The target is a bacterial helix-turn-helix transcriptional regulator.

Target sequence: MEKLSKELIGASSTPIILSILTKNESYGYEIIQDIKEISGGKIEFGEGTLYPVLHKLEKKGLIQSSWKIAETGRKRKYYKISNEGKKELKTEKENWNTINQIITKIWKIEPNLI

Starting minibinder sequence: EEELIEEALEMLEEYGEEDSIEELLQIAFDMIADAPNTKDAFSVFKEFLESLKEVIDPEEAREIFKEIKDDYEEDFEEEEEEE

The predicted pose of the binder on its target:
């Protein structure tokens, strides 16, 4: 199974994390596991990579955090998407769709049918 | 726990130039506190801060530690034992 490049993972981290948090609030370790599972192992955030991104998103006001007691009885920092984060996710989705359309058109320049 | 401190130090090396020291220490604590094998997040965090004593002003580190601890404990403010 081939993993995505670090550069592509870095560029996609914001829409990926915000998308996960639109479903439910979650904590860092759970987010790491969810991303790995959803991507079929192609995207793996290390702890030293995810937490700086979460901090950046919180600093921008796109997510909010609080300490809560999880079902295991352990205190964990939960993150949830803010209203501003939902607006940003919409923009991120539009941007990625635009990039995909451009690249797809370039790949479809086929000499056979033009 | 020593592995966790090393991971936090590696994270600082990778991201240390983009954020304030307060932000970096908060990120490190969040990572330490969430790690599955952490028995005492503040004990591990104190060891982490000790490894940085030559880089960070000790008074600034103490102020930041206090702010992190106060925020962490705010949701569990209980006065029962000392009421």
């Amino acid at each position: 199974m081939e993993k995505l490049s670090k550069e592509l993972i870095g560029a996609s981290s914001t829409p990926i994390i915000l998308s996960i948090l639109t479903k439910n609030e979650s904590y860092g370790y759970e987010i790491i596991q969810d991303i790995k599972e959803i991507s079929g192992g192609k995207i793996e955030f290390g702890e030293g990579t995810l937490y700086p991104v979460l901090h950046k998103l919180e600093k921008k006001g796109l997510i909010q955090s609080s300490w809560k007691i999880a079902e295991t009885g352990r205190k964990r920092k939960y993150y949830k998407i803010s209203n501003e984060g939902k607006k940003e996710l919409k923009t991120e989705k539009e941007n990625w769709n635009t990039i995909n359309q451009i690249i797809t058109k370039i790949w479809k320049i086929e000499p056979n049918l033009i | 726990e020593e592995e966790l401190i090393e991971e936090a130090l590696e994270m600082l090396e990778e991201y240390g130039e983009e954020d304030s020291i307060e932000e970096l220490l908060q990120i490190a604590f969040d990572m330490i506190a969430d790690a599955p094998n952490t028995k005492d997040a503040f004990s591990v965090f104190k060891e982490f801060l000790e490894s940085l004593k030559e880089v960070i002003d000790p008074e600034e580190a103490r102020e930041i530690f206090k702010e992190i601890k106060d925020d962490y404990e705010e949701d569990f403010e209980e006065e029962e034992e000392e009421e």

Every structure and every effect on binding described here comes from computation, not experiment.

## D30K/E73Y

Could you help me understand how D30K/E73Y affects recognition of the target?

Predicted recognition suffers, so the starting design remains the current lead. Binder Asp30, in helix 2, forms a salt bridge with target Lys77, while binder Glu73 only grazes target Lys75. The variant cannot be placed reliably on the target. Repulsion between the new lysine and Lys77 is a plausible cause, but neither change is tested alone.

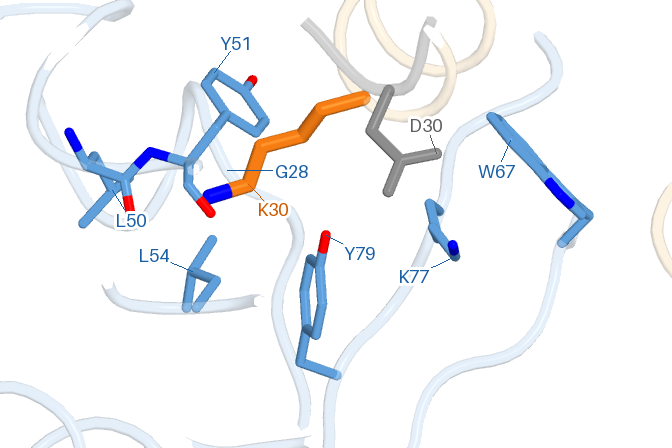
D30K laid onto the earlier design's pose near target Tyr51, Trp67 and Lys77, with the old side chain gray, the new one orange and target residues blue. Each close-up shows one of several predicted models, with close polar atoms joined by dashes; the text goes by what most predictions agree on, which may be fewer bonds.

## D19F

If D19F goes into the binder, is the complex more or less stable?

It is predicted to be far more stable, and this variant becomes the current lead. In a binder loop, Asp19 pairs with target Lys59, whereas Phe19 rests against target Pro52 and His55. Covering those rings with an aromatic side chain probably outweighs the lost salt bridge. Binder Glu18, Glu23 and Asp30 also gain contacts with target Lys56, His55 and Tyr51, respectively.

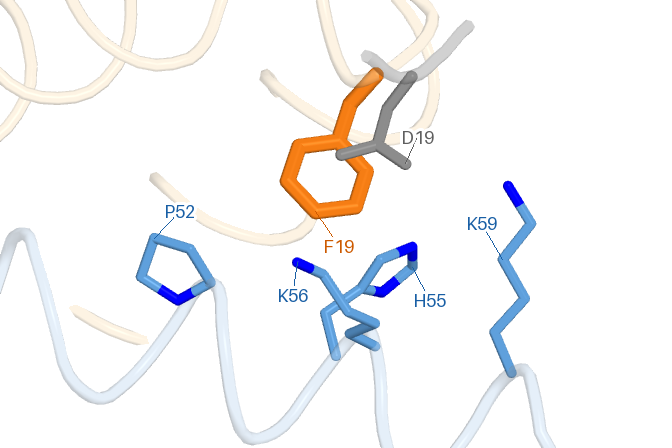
D19F beside target Pro52, His55, Lys56 and Lys59.

## D30E

What does D30E do to the interaction?

Nothing notable: the modelled interaction holds, and the change is not kept. The longer binder side chain still touches target Tyr51 and Lys77, but trades its salt bridge for hydrogen bonds to target His55 and Tyr79. These may offset both that loss and the contacts shed by binder Glu23 and Asp34.

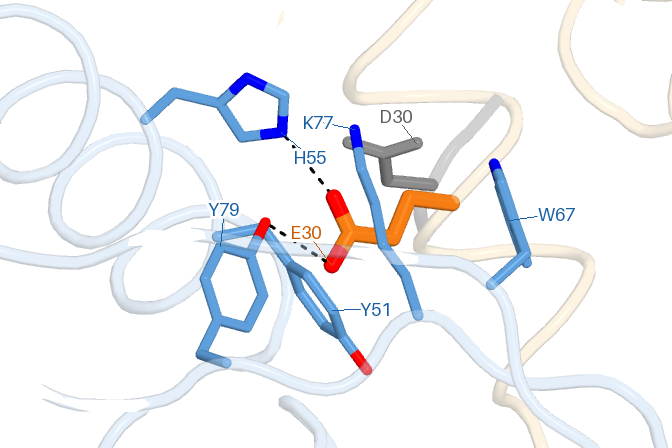
D30E among target Tyr51, His55, Lys77 and Tyr79.

## E1S/K69R

Would you expect E1S/K69R to destabilise the complex?

No, the complex is predicted to be stabilised, and both changes join the current lead. Neither the binder's first residue nor position 69 in helix 4 has a lasting target contact before or after, so the contacts do not explain the gain.

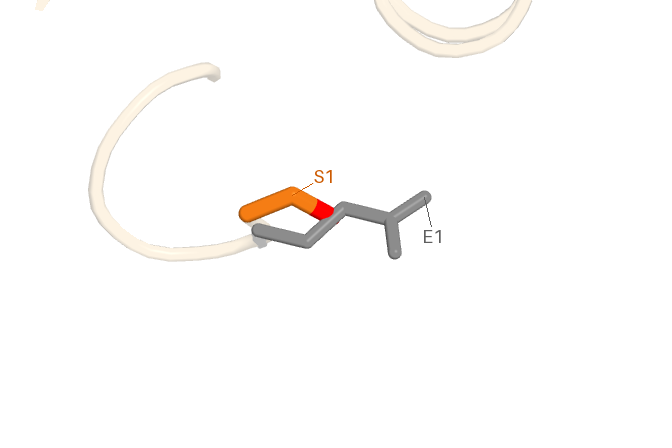
E1S, with no target residue close enough to draw.

## D30S/L49I

Which direction does binding move with D30S/L49I?

Downward in the prediction, so the pair is dropped. Binder Ser30 keeps its contact with target Tyr51 but loses target Lys77, while position 49 in binder helix 3 stays out of the interface. Removing the acid without adding polar partners may be the cost, although L49I could also contribute.

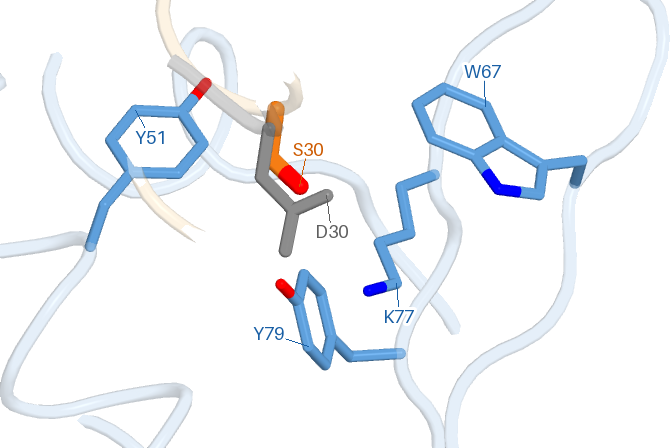
D30S near target Tyr51, Trp67, Lys77 and Tyr79.

## K39Q

How does K39Q affect the binder's recognition of the target?

Computed recognition looks essentially the same, and the current lead stands. Binder loop residue Lys39 only brushes target Arg74, and glutamine finds no regular partner, so there is probably little at stake here.

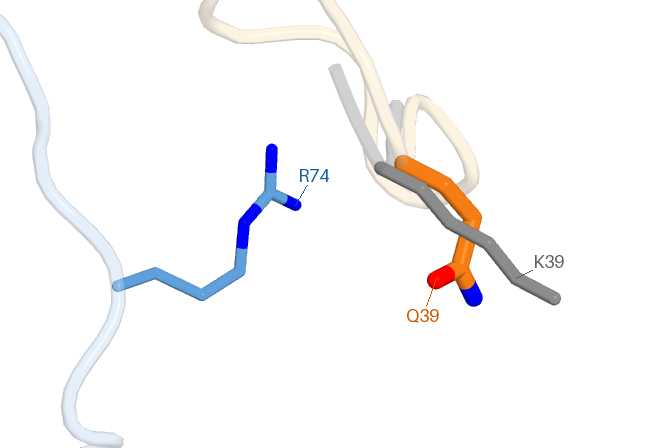
K39Q near target Arg74.

## E18Q

With E18Q in the binder, is the complex more or less stable?

It is modelled as about equally stable, and Glu18 stays. Neutralising this residue in binder helix 1 removes its salt bridge with target Lys56. That pairing seems dispensable, as salt bridges often are when water competes for the charges.

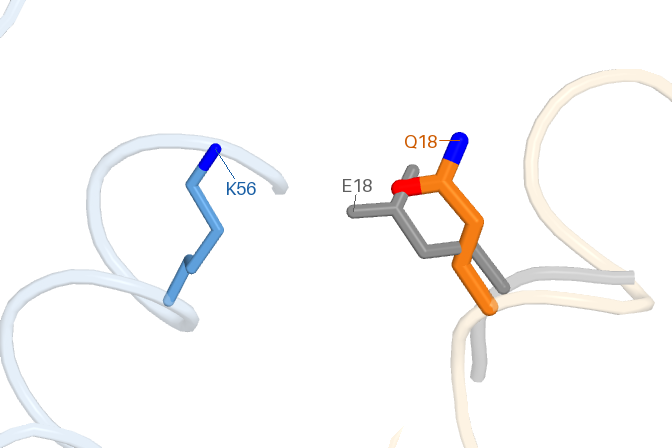
E18Q near target Lys56.

## Y15H

Can you say what Y15H does to the interaction?

The predicted interaction holds, and the current lead is unchanged. In binder helix 1, histidine leans on target Pro52 as Tyr15 does, suggesting that either flat ring serves.

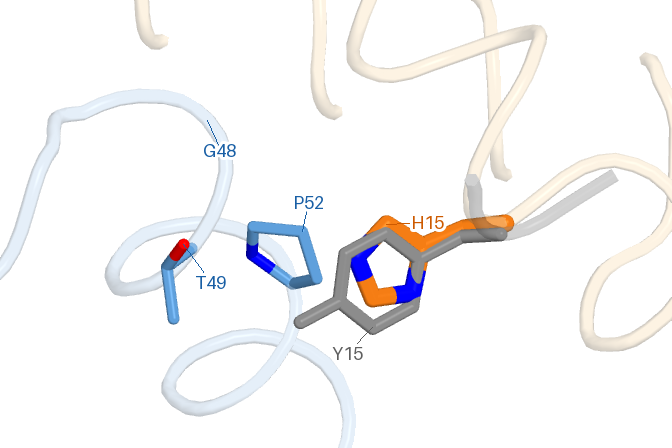
Y15H beside target Gly48, Thr49 and Pro52.

## E23K

Would you expect E23K to destabilise the complex?

Yes, the predicted destabilisation is large, and the change is discarded. Glu23 in binder helix 2 lies against target His55, hydrogen-bonds to it and forms a salt bridge with target Lys59. With lysine, no dependable bound arrangement emerges. Reversing the charge probably turns attraction to Lys59 into repulsion and removes an acceptor for His55.

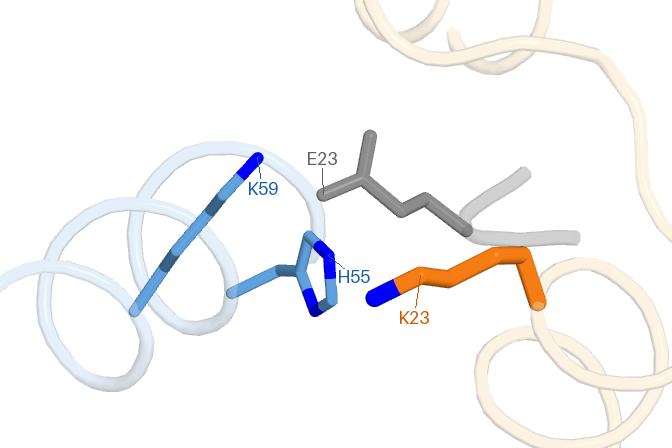
E23K near target His55 and Lys59.

## Y15S/F29L

Which way does binding move with Y15S/F29L?

Predicted binding falls steeply, so neither change is kept. In the current lead, binder Tyr15 covers target Pro52 and binder Phe29, in helix 2, meets target Trp67. The variant's placement is uncertain. Losing both aromatic rings probably removes useful nonpolar contact, but their shares cannot be separated.

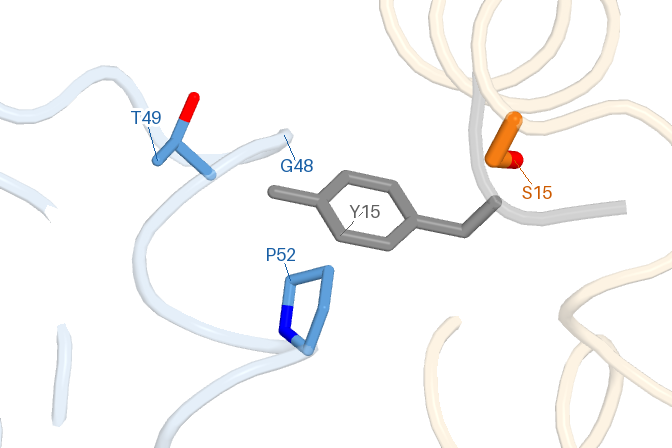
Y15S laid onto the earlier design's pose, near target Gly48, Thr49 and Pro52.

## E7D

What effect does E7D have on recognition of the target?

Essentially none is predicted, and Glu7 stays. This acid in binder helix 1 touches target Glu47 despite their like charges. The shorter aspartate gives up that touch but leaves a negative charge close by, so the balance presumably shifts little.

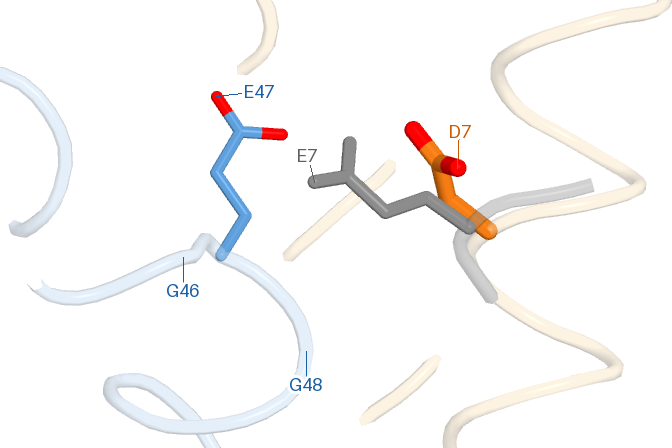
E7D near target Gly46, Glu47 and Gly48.

## E14D/Y72H

If E14D/Y72H goes in, is the complex more or less stable?

It is computed to be about equally stable, and the current lead stands. Shortening Glu14 in binder helix 1 breaks its salt bridge with target Lys6. In binder helix 4, His72 preserves the tyrosine's contacts with target Trp67 and Lys75, including a backbone hydrogen bond to the latter. The bridge appears optional and the smaller ring adequate.

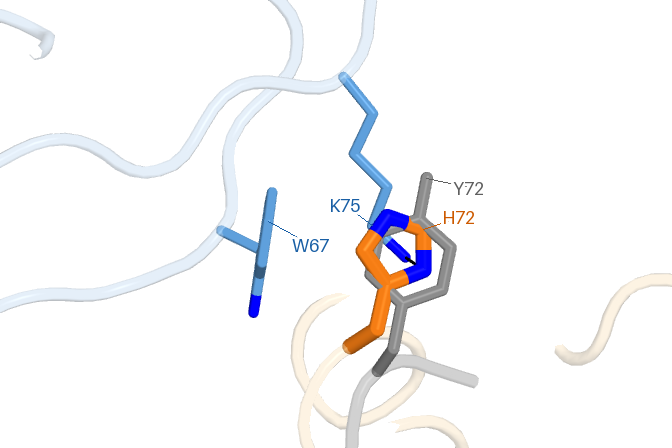
Y72H beside target Trp67 and Lys75.

## F19W/A33I

What does F19W/A33I do to the interaction?

It greatly loosens the modelled interaction, and the pair is dropped. Binder Phe19 lies against target His55 and Lys56 in the current lead, and tryptophan reaches target Pro52 as well. In binder helix 2, Ile33 keeps alanine's contact with target Trp67 and adds a backbone hydrogen bond to target Arg74.

Binder Glu18 and Phe76 lose target Lys56 and Ile69, respectively, but other variants tolerate each loss. The contacts therefore do not explain the fall, though crowding by either larger side chain is possible.

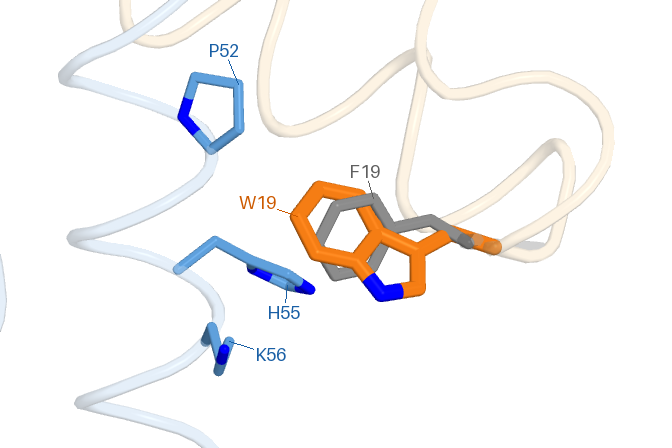
F19W beside target Pro52, His55 and Lys56.

## E7K

Would you expect E7K to destabilise the complex?

No, predicted stability stays about the same, and the change is not adopted. Binder Lys7 replaces the like-charge pairing at target Glu47 with a salt bridge, while binder Glu14 loses its bridge to target Lys6. Glutamate, aspartate and lysine all fare alike at position 7, suggesting that charge matters little there.

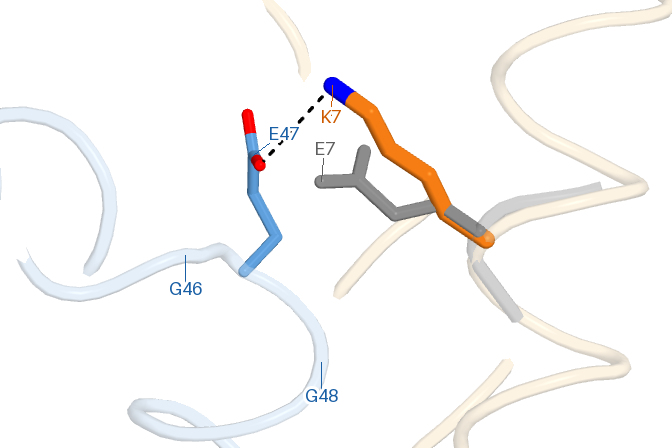
E7K near target Gly46, Glu47 and Gly48.

## M31Q/A35W

In which direction does M31Q/A35W move binding?

Predicted binding moves downward, and the current lead stands. Met31 in binder helix 2 fits against target Glu47, Gly48 and Tyr51, and the more polar glutamine loses Gly48. In the following binder loop, Trp35 retains alanine's backbone hydrogen bond to target Arg74 and adds contact with Glu47. Either a poorer fit at 31 or extra bulk at 35 could be responsible.

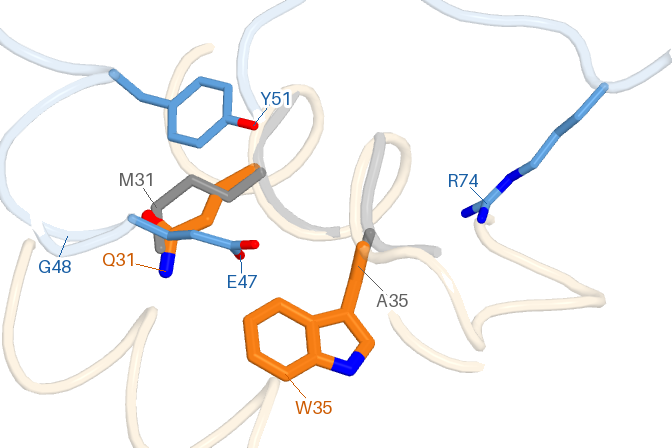
M31Q/A35W among target Glu47, Gly48, Tyr51 and Arg74.

## I27T/N37D

Could you explain how I27T/N37D affects recognition?

Modelled recognition suffers, so the pair is set aside. Ile27 in binder helix 2 spans target Tyr51, Pro52 and His55, and the smaller, polar threonine no longer reaches His55. Binder loop position 37 loses only a glancing touch with target Arg74. Reduced hydrophobic coverage at 27 seems the likelier cause, though it is not isolated.

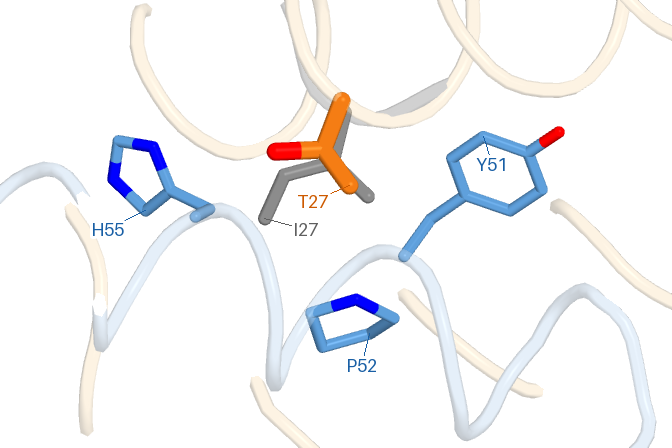
I27T beside target Tyr51, Pro52 and His55.

## F29M

With F29M in the binder, is the complex more or less stable?

Less stable, by prediction, so Phe29 stays. Its ring in binder helix 2 rests against target Trp67, whereas methionine holds no persistent target contact. Binder Phe76 also parts from target Ile69. A flexible chain seems a poor substitute for an aromatic ring against the tryptophan.

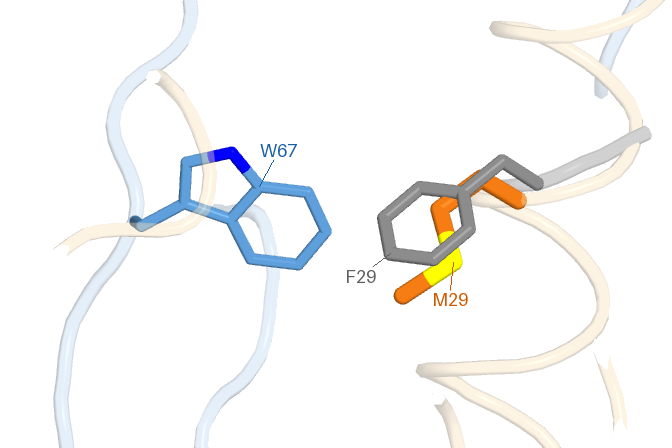
F29M near target Trp67.

## What the target wants

The best design overall carries E1S/D19F/K69R. It is predicted to bind far better than the starting design, with a confidently modelled interface.

Final sequence: SEELIEEALEMLEEYGEEFSIEELLQIAFDMIADAPNTKDAFSVFKEFLESLKEVIDPEEAREIFKEIRDDYEEDFEEEEEEE

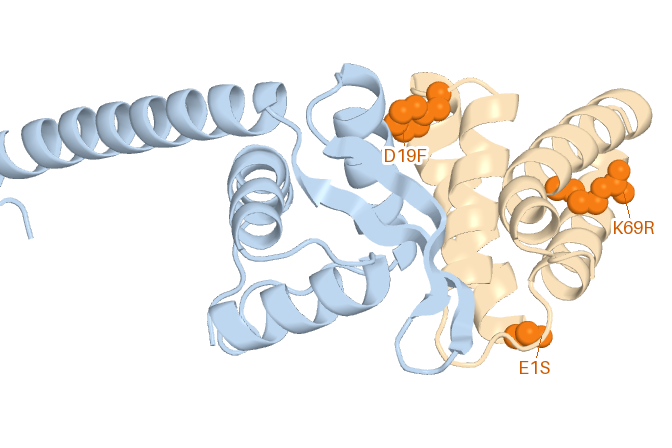
The whole final complex, with the target pale blue, the binder pale orange and the side chains changed by E1S/D19F/K69R as orange spheres.

The predictions favor nonpolar cover for the target helix bearing Tyr51, Pro52 and His55. Binder Phe19 has the clearest support, while paired changes point to Ile27, Met31 and a ring at 15. Against target Trp67, they favor phenylalanine at binder position 29, with tyrosine or histidine tolerated at 72.

They also favor acids on binder helix 2: Glu23 facing target His55 and Lys59, and aspartate or glutamate at 30 near target Lys77. Binder Asp34 ties into target Tyr51 and Arg76, and the following loop's backbone holds target Arg74, although Asp34 itself is never varied. Charges at binder positions 7, 18 and 39 appear to matter little.

The predictions argue against lysine at binder position 23 and methionine at 29. Less certainly, since those changes come in pairs, they also discourage removing the acid at 30, placing polar residues at 27 or 31, and adding bulk beyond Phe19, Ala33 or Ala35.